The target is a PadR family transcriptional regulator from Clostridia.

Target sequence: MDHGSGHRHGDCKCAGAPMERFVQPCLLLLLHRQSTHGYDLIHSLEEFGFTDNEADPGTVYRNLRRMEEEGLVSSRWETGGGGPAKRLYRLTPEGEELLHAWAESVEHNKQRLENFLSRYRREFNTGG

Starting minibinder sequence: MSYREAEIEEVVEAMEARLRRSKRFGKRTRRLLILMIRVFARGHGMSDDEIEAVIDRHLARAEEIVARLRRQ

Structure prediction before any mutation:
């Protein structure tokens, strides 16, 4: 029990989990500067404000696998860390191109949200 | 399914704005559009048939946008 009057999980947002669609661009951005393991990527997504449910390991690894299949990221096995082998991911040049396209998409959506809020404030900003 | 397609629509809207600014739909932009749709849709479990249909619609839409702008 955690939200208001009797509906459970984000029922008000059940039409979609808005942040989940940003998992891909955030992964590309995190890989732009350096190669990173999948575990570290999941942890770093918290810095963008994702909850555990929005960026669960299954979702993150599925997206990484698909991006690798399309040549947007690449990976190699890394051993010698005192545990199981881990995959190290990196951004490819084509992945960087997609990152820039995603950034433009995010900017566009941000502008739409700002347009709504601007109009909302005018409607309910009563000078009084 | 409509939820996921609505997300795809939001993703591609910026690409359409980009087309309106450049008035071009070249091979690179076409590839990026296809990749954005395919990677997103497969990451969210859409079937291959659904993905191809969505790609075809958005490619046709992008071609139409540029064709109309070039006639102006």
């Amino acid at each position: 029990m955690d939200h208001g009057s009797g509906h459970r999980h984000g029922d008000c947002k059940c039409a979609g989990a808005p942040m989940e669609r940003f998992v891909q661009p955030c992964l590309l951005l995190l890989l732009h500067r350096q190669s990173t393991h999948g575990y570290d990527l999941i942890h770093s997504l918290e810095e963008f404000g994702f909850t555990d449910n929005e960026a669960d390991p299954g979702t993150v690894y599925r997206n990484l696998r698909r991006m690798e299949e399309e040549g947007l990221v690449s990976s190699r096995w890394e051993t010698g860390g005192g545990g199981p082998a881990k995959r190290l991911y990196r951004l490819t040049p084509e992945g960087e191109e997609l990152l820039h396209a995603w950034a433009e998409s995010v900017e566009h959506n941000k502008q739409r949200l700002e347009n709504f809020l601007s109009r909302y404030r005018r409607e309910f900003n009563t000078g009084g | 399914m409509s939820y996921r397609e609505a997300e795809i629509e939001e993703v591609v809207e910026a690409m359409e704005a980009r087309l309106r600014r450049s008035k071009r739909f070249g091979k690179r932009t076409r590839r990026l559009l296809i990749l954005m749709i395919r990677v997103f849709a497969r990451g969210h479990g859409m079937s291959d048939d659904e993905i191809e249909a969505v790609i075809d619609r958005h490619l046709a839409r992008a071609e139409e946008i540029v064709a109309r702008l070039r006639r102006q």

Nothing here is measured; all structures and outcomes are computed predictions.

The first step is Y3->V, at a position in binder helix 1 with no steady target contact. The ranking is essentially unchanged, and the starting design remains the template on which edits are made. Valine finds no lasting partner either.

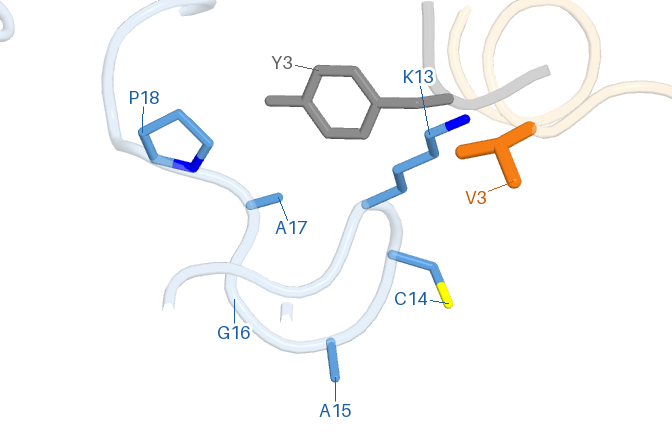
Y3->V near target A15, G16 and P18, with the old side chain gray, the new one orange and target residues blue. Only one of the repeated predictions is pictured each time, with dashes for its possible hydrogen bonds; the text counts only contacts that most of the models share.

Step 2, V39->N, alters a helix 2 residue with a backbone hydrogen bond to target Q24. Predicted affinity rises, and this variant becomes the template. N39 hydrogen-bonds to the backbone of target R21 and lies against Q24 and W102, suggesting that its amide satisfies a polar group that valine's side chain cannot. Binder L35 also gains contact with target L98.

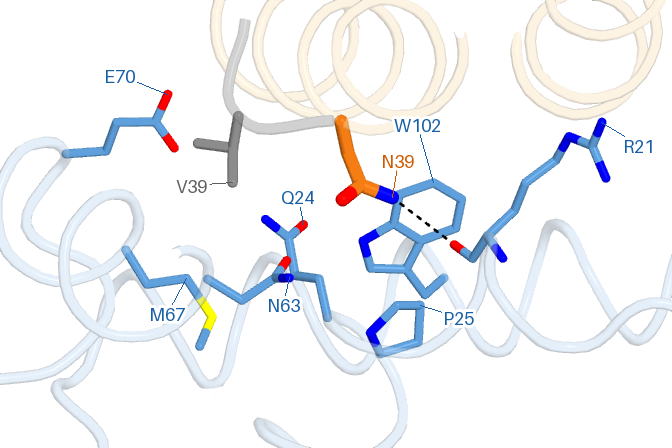
V39->N among target R21, Q24 and W102.

Step 3, L32->R + L35->H, replaces two helix 2 leucines that touch target L98, along with E97 and E70, respectively. The calculation strongly disfavors the pair. No reliable binding pose emerges, perhaps because polar side chains cover the target leucine poorly, though neither edit is isolated.

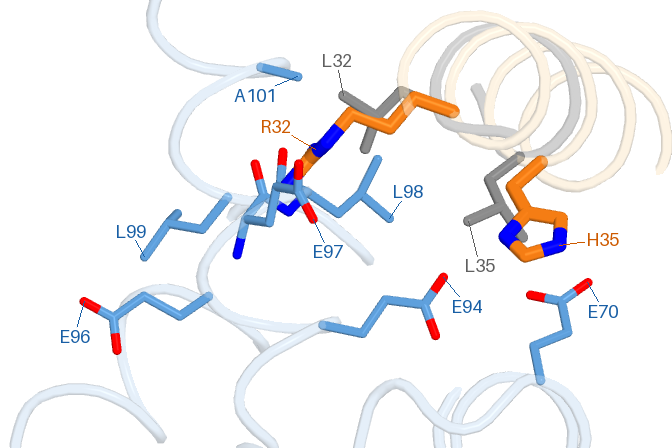
L32->R + L35->H overlaid on the template pose, near target E70, E97 and L98.

In step 4, L35->A shortens the side chain resting on target E70 and L98. The variant ranks far lower. It cannot be placed with confidence, which suggests that the leucine's bulk helps anchor helix 2.

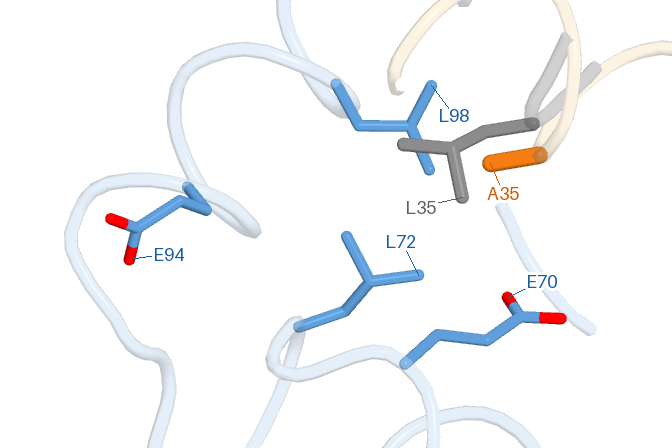
L35->A beside target E70, L72 and L98.

Step 5, L32->A, trims the leucine lying against target E97 and L98. Predicted affinity falls. Alanine still reaches L98 but loses E97, and a new contact between binder L35 and target L72 apparently does not compensate.

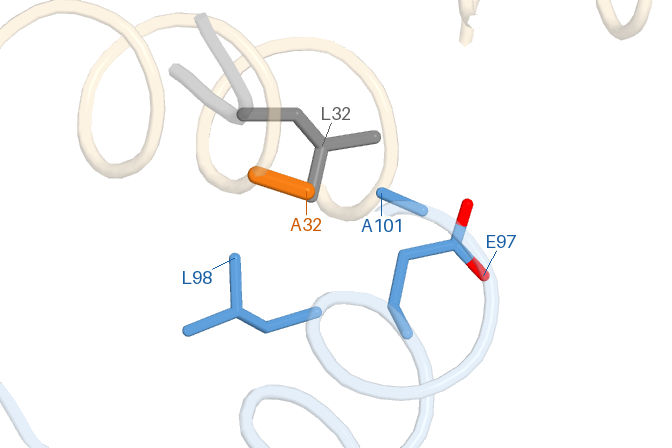
L32->A facing target E97, L98 and A101.

Step 6 is L35->F + R42->K. Binder L35 touches target E70 and L98, while R42 forms a salt bridge with E70 and sits against the like-charged target R66. The combination ranks far below the template. Its pose is uncertain; the aromatic ring may be too bulky, but the lysine could also contribute.

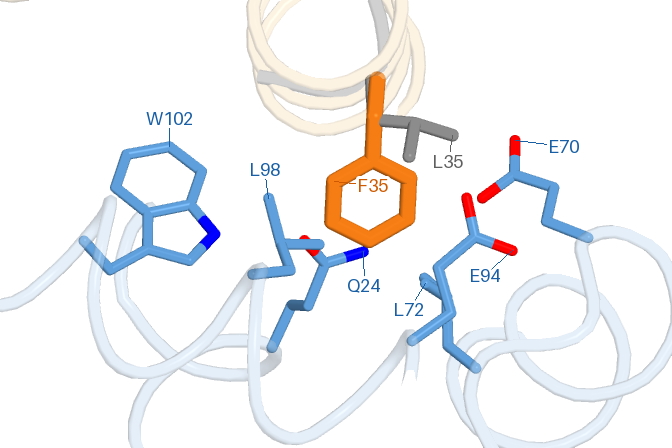
L35->F overlaid on the template pose, near target E70, L72 and L98.

Step 7, Y3->L, returns to the tyrosine that lacks a steady partner. Predicted affinity stays about level, and the template is kept. Leucine, like valine, makes no persistent contact.

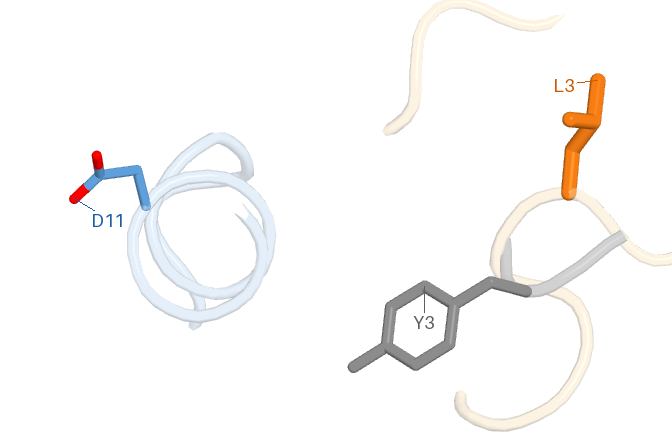
Y3->L with target D11.

Step 8, E7->D + E13->D, shortens two helix 1 acids that form salt bridges with target R21 and R112, respectively. The calculation favors the pair, and both edits enter the template. Both bridges survive, and D7 now also nestles against R21. Shorter acids may hold their partners with less flexibility, although the two contributions cannot be separated.

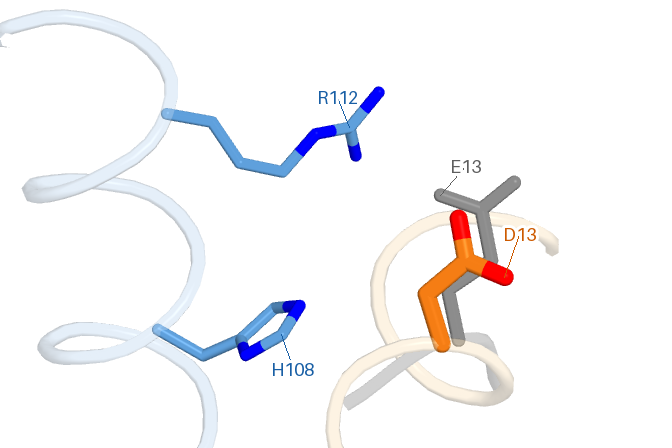
E13->D near target H108 and R112.

Step 9 is E10->M + M36->N. Binder E10 touches target N109, and M36 fits against target L98, A101 and W102. Predicted affinity falls sharply. No dependable pose is found. Putting a short, polar amide on that hydrophobic patch is a plausible cause, but the edit at position 10 may matter too.

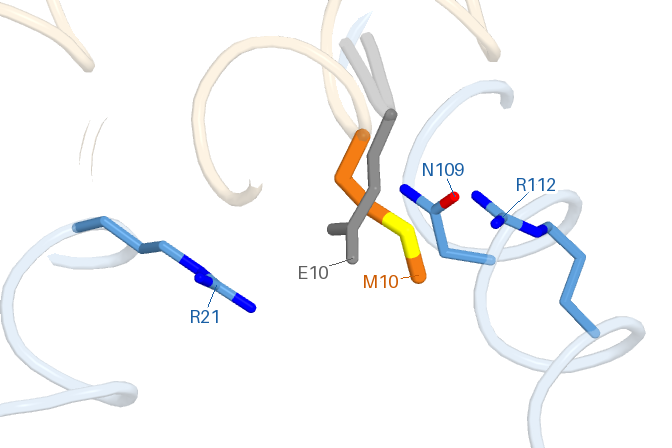
E10->M overlaid on the template pose, near target R21, N109 and R112.

In step 10, R18->Q replaces the helix 1 arginine that pairs with target E104. This variant ranks lower. Glutamine only grazes E104, and being shorter and neutral it cannot keep the salt bridge, which likely explains the drop.

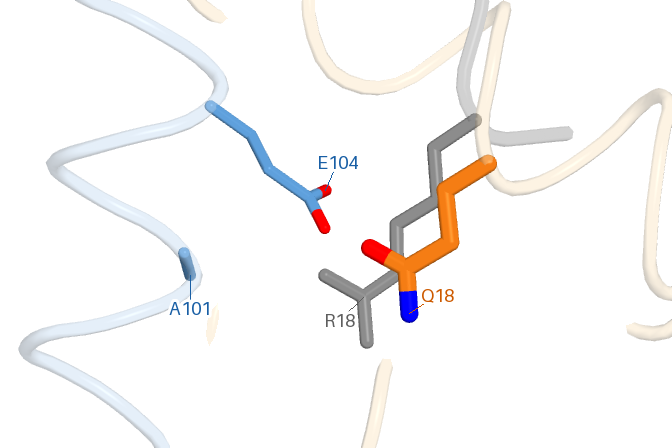
R18->Q opposite target A101 and E104.

Step 11 is N39->D + G43->A. Binder N39 bonds to the backbone of target R21 and touches Q24 and W102, while G43 just brushes target A15. The pair is heavily disfavored by the calculation. D39 keeps the packing but trades the R21 bond for one to Q24, and A43 scarcely reaches target E20. A carboxylate cannot donate a hydrogen bond as asparagine does, which may account for the loss.

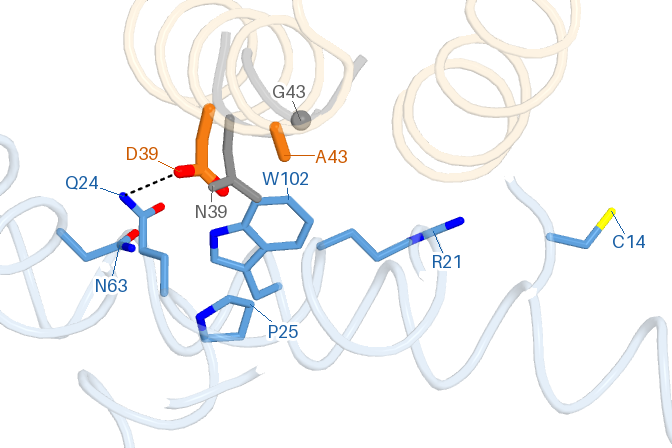
N39->D + G43->A near target R21, Q24 and W102.

Step 12, D13->T + L35->I, changes the acid paired with target R112 and the leucine on target E70 and L98. Predicted affinity falls. T13 leans on target H108 instead, and I35 exchanges E70 for L72 while keeping L98. Binder R38 loses its salt bridge to E70, and binder R31 its packing with target E94. Either the lost charge or isoleucine's different branching could be responsible.

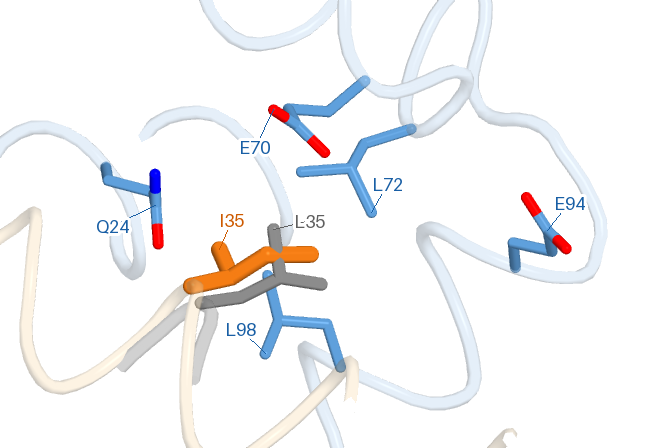
L35->I among target E70, L72, E94 and L98.

Step 13 is G43->A + I65->L. The glycine lightly touches target A15, while I65, in helix 3, has no steady target contact. The variant ranks far higher and becomes the template. A43 now sits against target E20 and R21, binder Y3 settles on target A15 and G16, and binder H44 meets target P18. L65 remains without a partner. The added methyl, this time alongside N39, may help seat the binder against this target loop, although an indirect effect of L65 is possible.

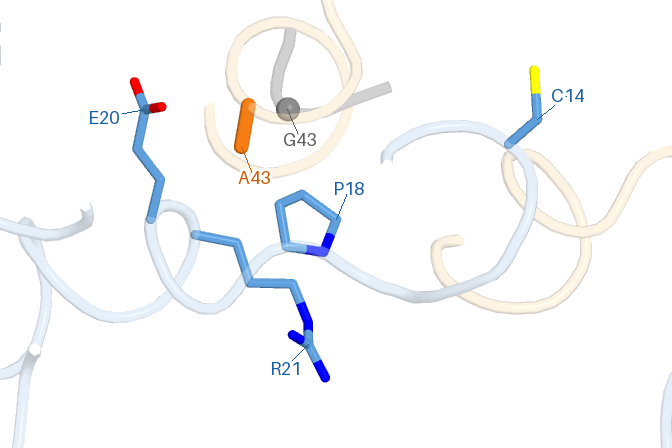
G43->A beside target P18, E20 and R21.

Step 14 is D13->T + M36->F. In this template D13 only skims target H108, while M36 covers target L98, A101 and W102. The predicted fall in affinity is large. The binder shifts: F36 touches target E97 in place of W102, T13 has no steady partner, and binder Y3 and D7 lose packing with the target loop and R21, respectively. The rigid ring probably fits less well than flexible methionine, though it is not tested alone.

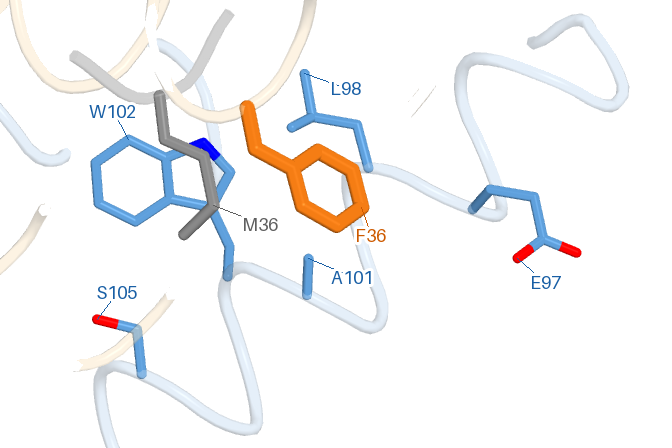
M36->F against target E97, L98, A101 and W102.

Step 15, Y3->E + A14->H, alters the tyrosine on target A15 and G16 and the alanine on target S105 and H108. The design ranks much lower. E3 makes no steady contact, while H14 keeps alanine's partners and adds target E104. Binder D7 loses its salt bridge to target R21, and binder M36 leaves target L98. Histidine may wedge the helices apart, and losing the tyrosine's loop contacts may add to the cost.

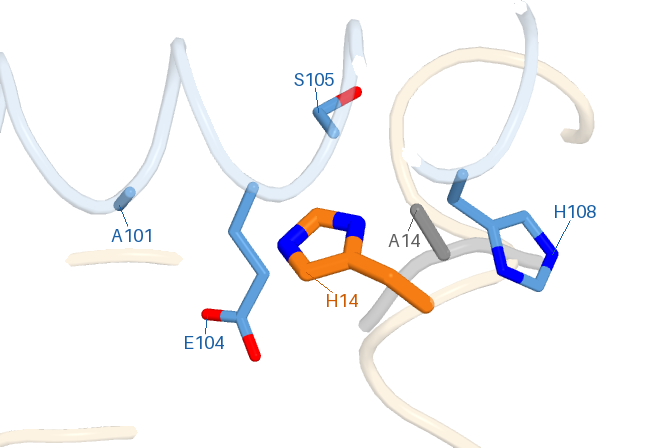
A14->H facing target E104, S105 and H108.

Step 16, N39->D + M46->G, changes the asparagine bonded to the backbone of target R21 and a binder loop residue with no steady target contact. Predicted affinity falls steeply. D39 still touches target Q24 and W102 but lacks the backbone bond, G46 gains no partner, and binder Y3 and D7 lose packing. Both aspartate variants lose the same bond, pointing to a need for a donor here, although each carries a second edit.

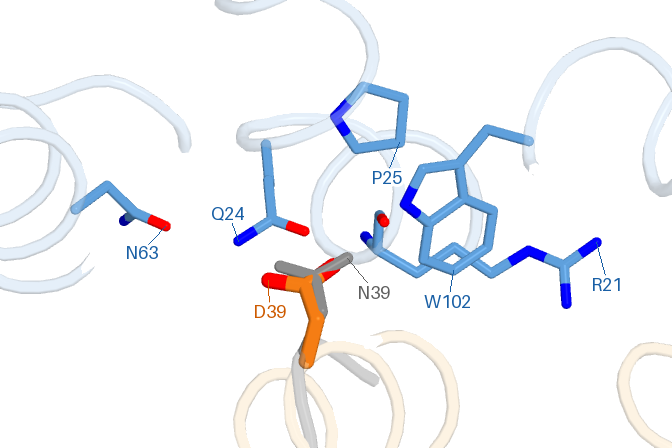
N39->D among target R21, Q24 and W102.

The best design is the template from step 13, which carries E7->D + E13->D + V39->N + G43->A + I65->L and ranks far above the start, with a confidently predicted interface.

Final sequence: MSYREADIEEVVDAMEARLRRSKRFGKRTRRLLILMIRNFARAHGMSDDEIEAVIDRHLARAEELVARLRRQ

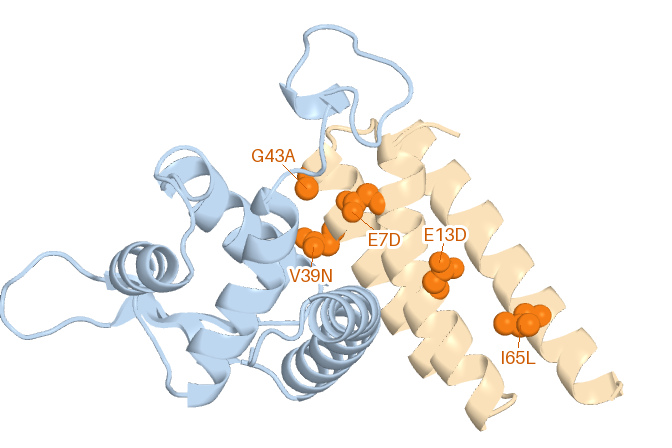
The final complex, with the target pale blue, the binder pale orange and side chains that differ from the start as orange spheres.

The predictions favor a binder whose helix 2 lays medium-sized nonpolar side chains, L32, L35 and M36, over the patch formed by target L98, A101 and W102, with the unedited F40 alongside. They also favor a neutral hydrogen-bond donor at binder position 39 for the backbone of target R21. Paired edits suggest alanine at positions 14 and 43, and aspartate at 7 facing R21. Around this core, binder R18 is preferred to glutamine opposite target E104, while the untested binder R28, R31 and R38 pair with target E97, E94 and E70.

The calculation disfavors trimming either leucine to alanine or replacing R18 with a neutral amide. With less certainty, because the edits come in pairs, it argues against polar residues at binder positions 32, 35 and 36, aromatic rings at 35 or 36, isoleucine at 35, bulk at 14, and an acid at 3 or 39.